Designing a minibinder against Cryptococcus CPL1

CPL1 is a protein from the fungal pathogen Cryptococcus neoformans var. grubii serotype A. The site considered here is a patch where helices, a short strand and several loops meet, with a mix of hydrophobic and charged side chains.

The target sequence, which may be one domain of the protein, was: APAGVDPPSKLQPRAPQPSRRMGATKRSKKIEPLKKKDYSSFLCPGGSVACPIPGDEVSPSSVEALEKSLNSLADWFKVGFECVELETELNSCGGCLALGSGQDCALIENARTTGCENGSCQVYSCFDGYVVSPDRTSCVKRGSTIPATPVTAVNVEEFVADDQLPFGQ

The starting design was a 68-residue minibinder: QLSYRDIIRLEDPKAYLITPDGQEVEAEYTVRGNYFRFRILEDVEIEGGSYYWYYDPDENELYLYIEQ

The two are predicted to dock like this:
């Protein structure tokens, strides 16, 4: 007899099909097979999708290798994943950066404030000298104005990406 | 029903994956910004299906259950 150890503490959590949840229409056999690459709807709570944890660098070759290697749940659990709300997450808007999709809205050049709306980056304001593009996805230099300001040594405040999330970030 | 936002607010829980046959597998769970990361420490064979998250506040344990 196995050590009968039904430690009550662990046992309870594992028998949790009390109400069959509404979606228990069948144990999900109607939805797409899990062997597709899209495990997002199964690994993360509703509204978020699973993105693999990126390595130290993301490059076209690492993206391609990762896409080809994530074919089973075991692969996903070994690589590790993050659950991201792609429609609103500022730093992974619209897709998983580790897989070469989506966009980090904080890295849009010359943007002072940005956000993620419905999976697309939106620019709300730009630094001086730039205006928000008509489709609100970028900052463009003022086309009709040559800066009259001396552009001597004043460079910069590099608000490089992730600089400090000045606002909007 | 544990939501994504509930999970990222947990303070350093112990995390486990529970397989359909009841095996407990220790997992690493960390939060980074608005993300949480989940990774298991052992190789296990898992087939897909449905799954759900459960948090036990008395023990500060986070579970991911996989059902067939």

All the structures and binding outcomes below came from computation, and none was measured. At each step, a script applied a few mutations to the parent, meaning the best design so far. Mutations always refer to the binder, and their combined effect can rarely be pinned on just one.

Step 1 made R39->P in the binder's third strand, and Y51->I and W53->Y in its fourth. Relative to the parent, these made a poorer predicted binder of CPL1, so the starting design stayed. Neither version could be placed on the target with confidence, leaving no contacts to explain the difference. In general, though, proline suits strands poorly because it lacks a backbone hydrogen bond donor.

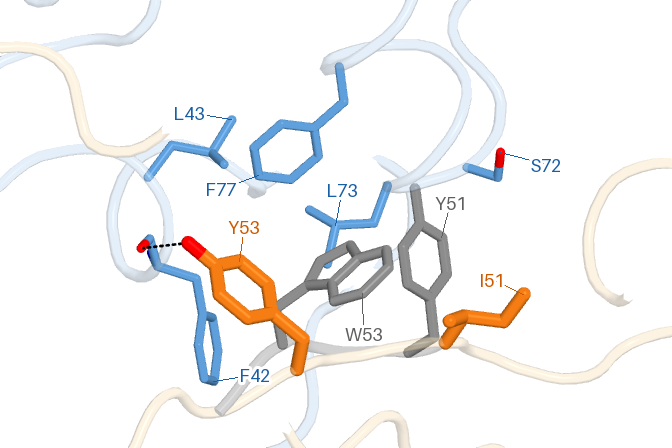
W53->Y and Y51->I near target F42, L43, L73 and F77, with the old binder laid onto the new pose, old side chains in gray, new ones in orange and target residues in blue. Each close-up shows one of several predicted models, with close polar atoms joined by dashes; the text goes by what most predictions agree on, which may be fewer bonds.

Step 2 tried Y4->W in the first helix, P13->V in a loop and F38->L in the third strand. Predicted affinity for this variant stayed about the same, and it was not kept. Its position on CPL1 was still uncertain, so the tie said little about these side chains.

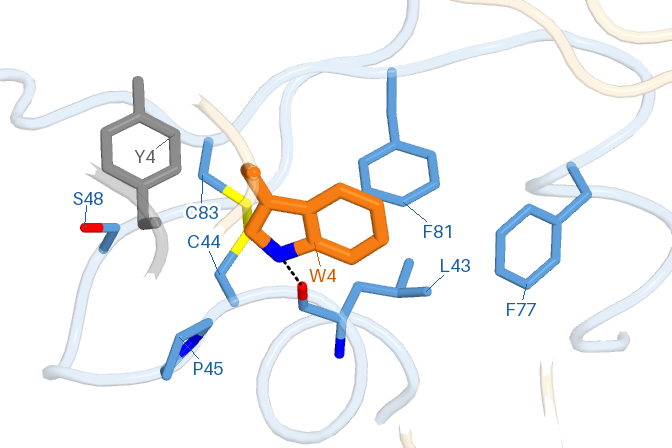
Y4->W with target residues including P45, S48, F81 and C83.

Step 3 brought Y51->I and Y52->R in the fourth strand and E67->Q in the fifth, and the design was now expected to bind CPL1 more readily. It became the parent and had a well-defined place on the target. Its I51 nestled against target F42 and L43, a hydrophobic pair suited to a branched, nonpolar side chain, while R52 and Q67 found no lasting partner. That suggested I51 mattered most, although the same mutation had not been enough alongside the other changes of step 1.

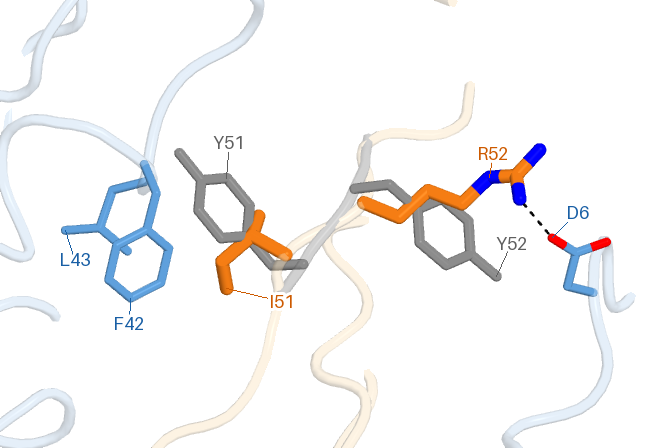
Y51->I and Y52->R near target D6, F42 and L43, with the old binder laid onto the new pose.

In step 4, the binder was changed by I66->L in the fifth strand and Q68->D at the chain's end. What followed was impaired binding in the prediction, and the parent stayed. Binder I66 had touched target L73 and F77, whereas L66 reached only L73. D68 formed a hydrogen bond to target S19, but the binder shifted: Y4 left target P45 and S48 for V84 and E89, and R5 moved its salt bridge from target E85 to E89. The new arrangement may not have repaid the lost packing.

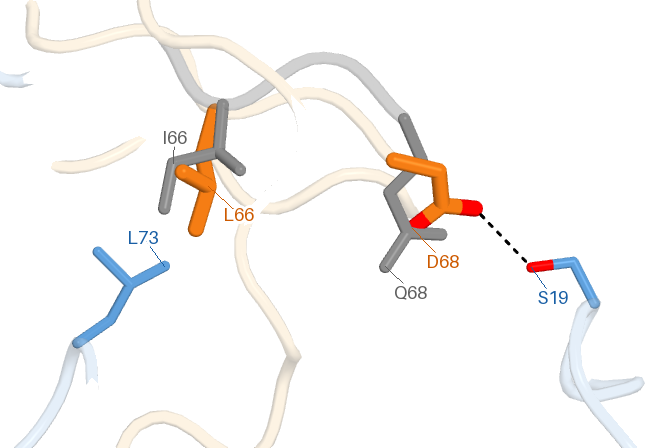
I66->L and Q68->D near target S19 and L73, with the old binder laid onto the new pose.

Step 5 swapped in E24->K in the second strand, along with I51->H and Q67->E, and the design ended up a weaker predicted binder. It was dropped. Binder positions 24 and 67 had no stable contact before or after. H51 still lay against target F42 and hydrogen bonded to its backbone, but gave up L43, and binder W53 lost target F81. The more polar histidine was probably a poorer match for this greasy patch.

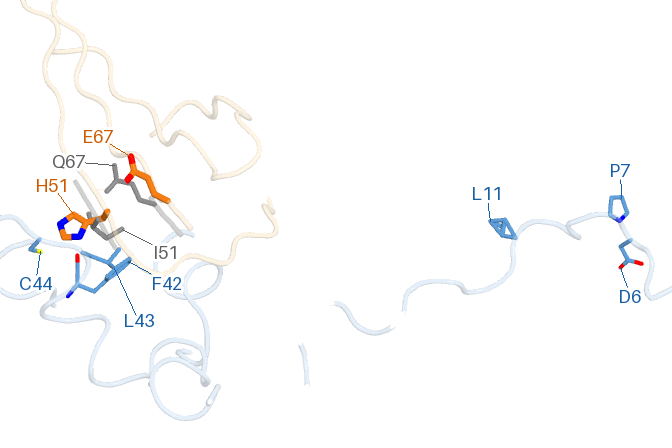
I51->H and Q67->E with target residues including F42, L43 and C44.

In step 6, the modelled affinity conferred by I40->A in the third strand and L64->I in the fifth slightly exceeded that of the parent, and both were carried forward. Each position still touched target F77, and A40 retained the backbone-to-backbone hydrogen bond with it, which needs no large side chain. The binder shifted, bringing its D43 against target K78 and its V44 against target A74 while surrendering some packing elsewhere. The smaller alanine may have allowed that adjustment.

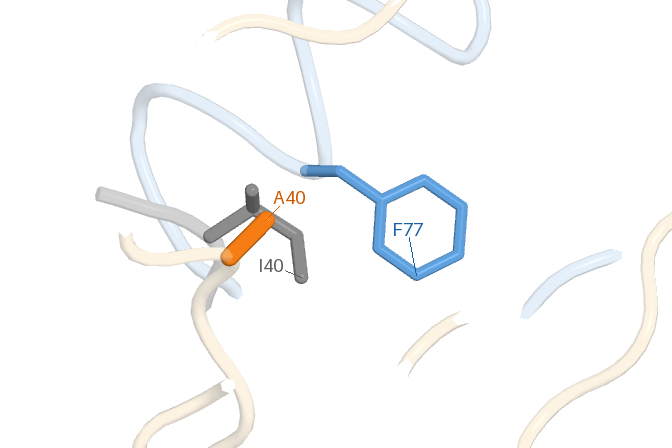
I40->A beside target F77, with the old binder laid onto the new pose.

Step 7 combined the loop mutations L2->D and E47->W with I51->V. Relative to the parent, they made a far poorer predicted binder, which could no longer be placed reliably and was discarded. Binder L2 had only grazed target P45 and E47 had no regular partner, but I51 had rested on target F42, L43 and F77. Valine is one carbon smaller and may have filled that space too loosely, though the loop changes could also have contributed.

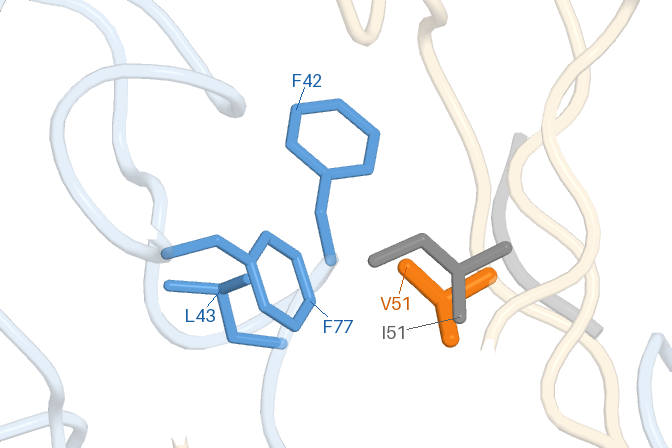
I51->V beside target F42, L43 and F77.

Step 8 made R39->W, plus D56->A in the fourth strand and E61->D in the fifth. Predicted affinity fell steeply, no clear binding position remained, and the parent was retained. Of the mutated residues, only R39 had been in steady contact, lying along target K78, V79 and G80. Arginine's long, flexible side chain can follow such a surface in a way that a rigid tryptophan ring perhaps could not.

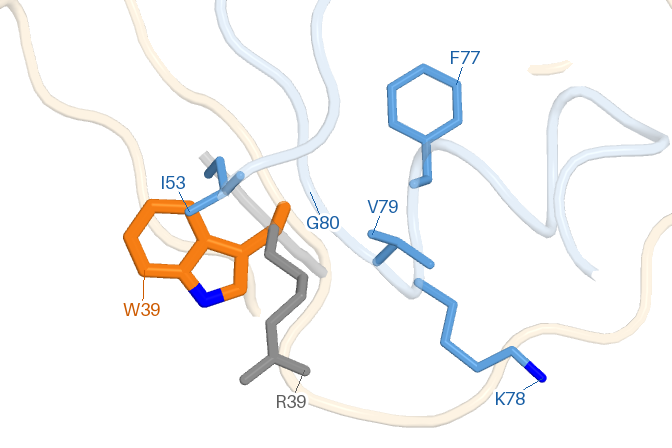
R39->W near target I53, F77, K78, V79 and G80.

Step 9 introduced S3->F in the opening loop and R37->N in the third strand, and the design was now expected to bind far less readily. Its placement became uncertain, and it was set aside. Binder S3 had merely brushed target P45, whereas R37 had leaned on target I53 and E82 and formed a salt bridge with the latter. Short, neutral asparagine cannot supply that reach or charge, which was a plausible cause.

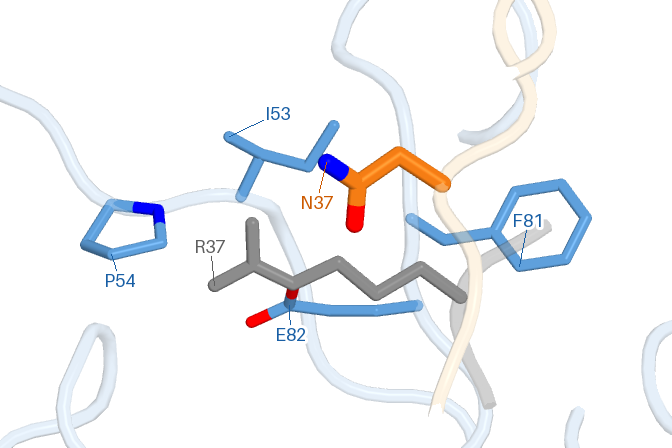
R37->N near target I53, P54, F81 and E82.

In step 10, the binder was changed by L17->V in the first strand, N34->D in a loop and the reversal A40->I. The predicted result was weaker binding, so none was kept. V17 and I40 both still met target F77, but the binder moved, and the contacts that D43 and V44 had gained in step 6 disappeared. This fitted the idea that a small residue 40 helped seat that loop. D34 also lost a faint contact with target E89, possibly through repulsion between like charges.

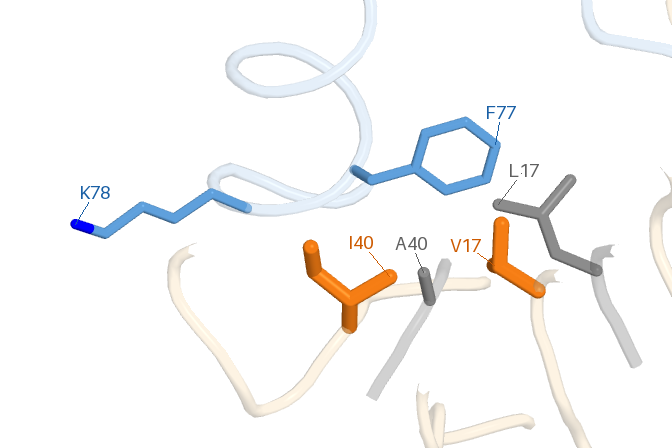
A40->I and L17->V near target F77 and K78.

Step 11 swapped in Y35->R in the third strand, I46->V in a loop and G49->V in the fourth strand, and the design ended up a far stronger predicted binder. It became the parent. Binder Y35 had simply rested against target E82 and E89, while R35 formed salt bridges with both and also touched V84. A positive charge between acidic side chains was the likeliest source of the gain, but other things changed too. V46 kept target L73 and traded F77 for A74, V49 skimmed target L34 and F42, and binder W53 regained target F81.

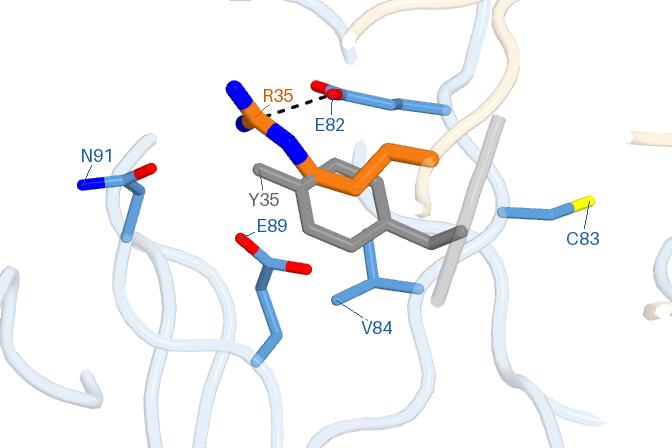
Y35->R among target E82, C83, V84, E89 and N91.

In step 12, the computed affinity conferred by R39->V, G48->Y in a loop and S50->V in the fourth strand trailed far behind that of the parent. The variant had no dependable position on CPL1 and was rejected. Binder R39 had covered target V79 and G80, while G48 and S50 had made only glancing contact with target L73 and F42, respectively. Losing arginine's reach could have been responsible, as could losing a flexible glycine from the loop.

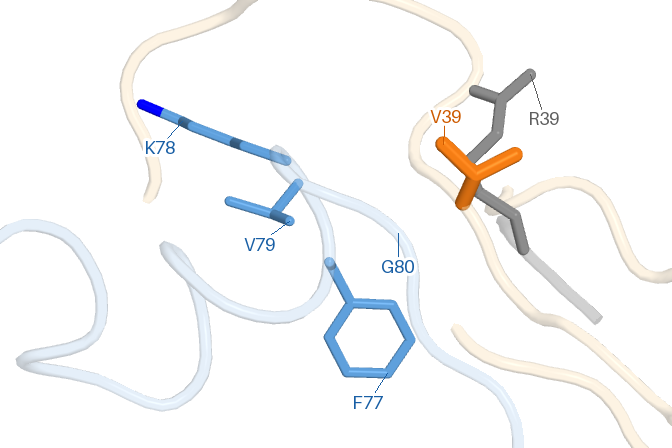
R39->V near target F77, K78, V79 and G80.

Step 13 tried R39->Y, D56->Q and E61->Y. Compared with the parent, these made a much poorer binder in the prediction, and they were not kept. Y39 held on to target G80 but lost V79, and binder positions 56 and 61 remained without stable partners. As the binder shifted, its W53 came away from target P45 and F81. Position 39 again looked sensitive, although it had never been changed alone.

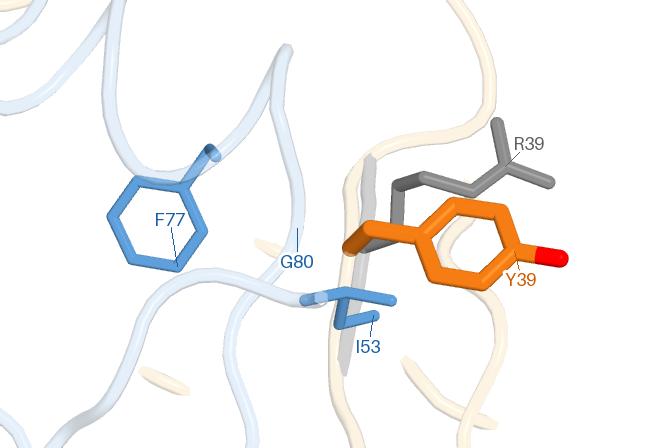
R39->Y near target I53, F77 and G80, with the old binder laid onto the new pose.

Step 14 made E24->D in the second strand and F36->N in the third. Predicted affinity went up slightly, and this variant became the parent. D24 formed a salt bridge with target R14, where E24 had found no consistent partner. Binder F36 had packed against target P45 and C83 and paired with the C83 backbone; N36 sat against target E82 and C83 and still hydrogen bonded to that backbone. The binder moved, and its R35 lost packing against target E82 and V84, a trade that may explain why the gain was small.

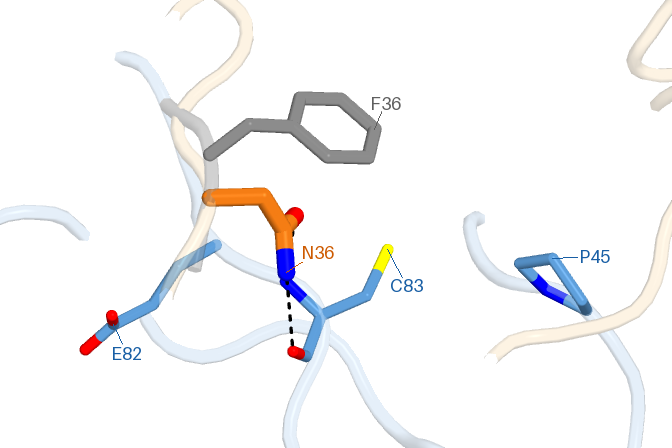
F36->N beside target P45, E82 and C83.

Step 15 brought Y16->T in the first strand with R52->W and W53->V, and the design was now predicted to bind much less readily. The parent stayed. Binder W53 had spanned target P45, F81 and C83 while hydrogen bonding to the backbone of L43, and V53 did none of this. T16 lost a light touch on target R14. W52 found new packing against target R14, A15 and P16, but this apparently could not replace what tryptophan had provided one position along.

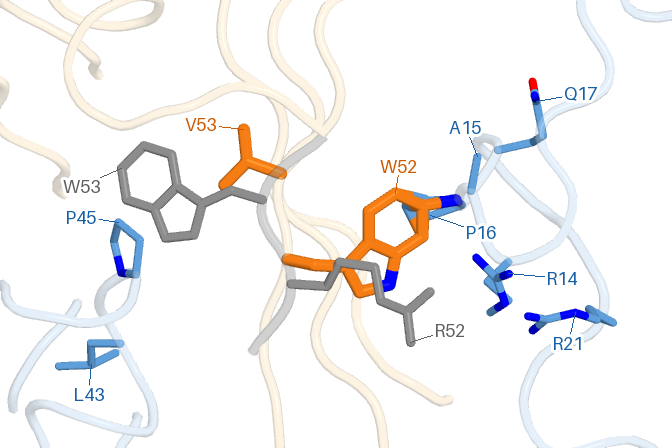
W53->V and R52->W near target R14, A15, P16, L43 and P45.

In step 16, the binder was changed by R5->N in the first helix, L17->I and N36->Y. What followed was a large loss of predicted binding, and the variant was dropped. N5 could not keep the salt bridge to target E85, and binder D43 lost its own to target K78, while I17 still touched target F77. Y36 contacted target C83 much as the earlier phenylalanine had. Since that ring had been tolerated, the missing charge at position 5 was a reasonable suspect.

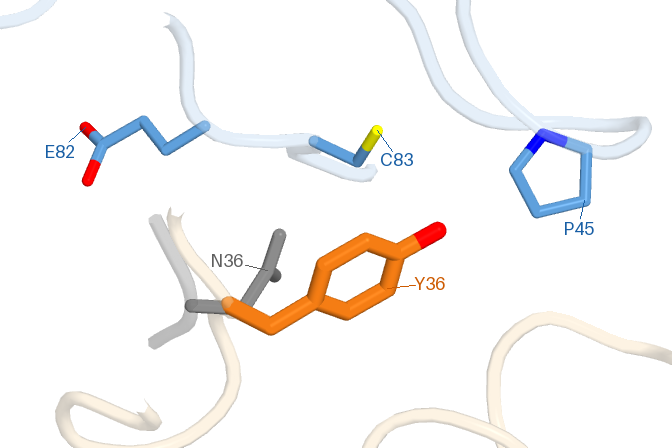
N36->Y beside target P45, E82 and C83.

The best design overall came from step 14 and was predicted to bind far better than the start, with a confidently modelled interface. It carried E24->D, Y35->R, F36->N, I40->A, I46->V, G49->V, Y51->I, Y52->R, L64->I and E67->Q.

Its sequence was: QLSYRDIIRLEDPKAYLITPDGQDVEAEYTVRGNRNRFRALEDVEVEGVSIRWYYDPDENELYIYIQQ

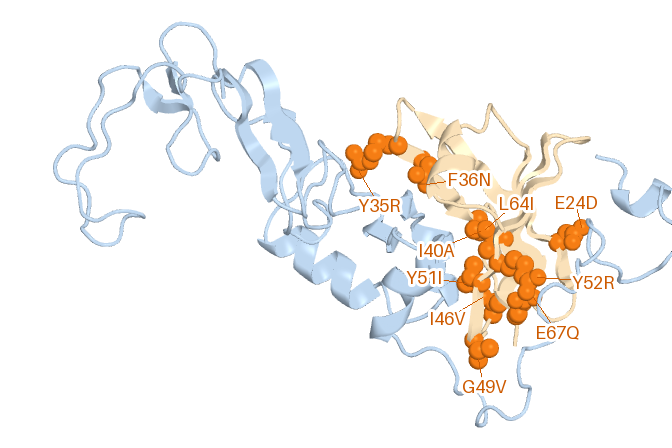
The whole final complex, with the target in pale blue, the binder in pale orange and side chains that differ from the start as orange spheres.

Taken together, the predictions favored a binder strand running along target residues F77 to C83, hydrogen bonded to their backbone through binder N36, F38 and A40. Around it they favored hydrophobic side chains: isoleucine at 51 for target F42 and L43, tryptophan at 53 for target P45, F81 and C83, and L17, F38, I64, I66 and a small A40 around target F77. Matching charges completed the interface, with binder R35 and R5 facing target E82 and E85, binder D24 and E61 facing target R14, and binder D43 facing target K78.

With the caution that mutations were always tested in groups, the predictions argued against replacing the binder's arginines at 5, 37 and 39, shrinking W53, or putting a smaller or more polar residue in place of I51. They also gave no net reward for new contacts near the target's N-terminus when these came at the expense of the main patch.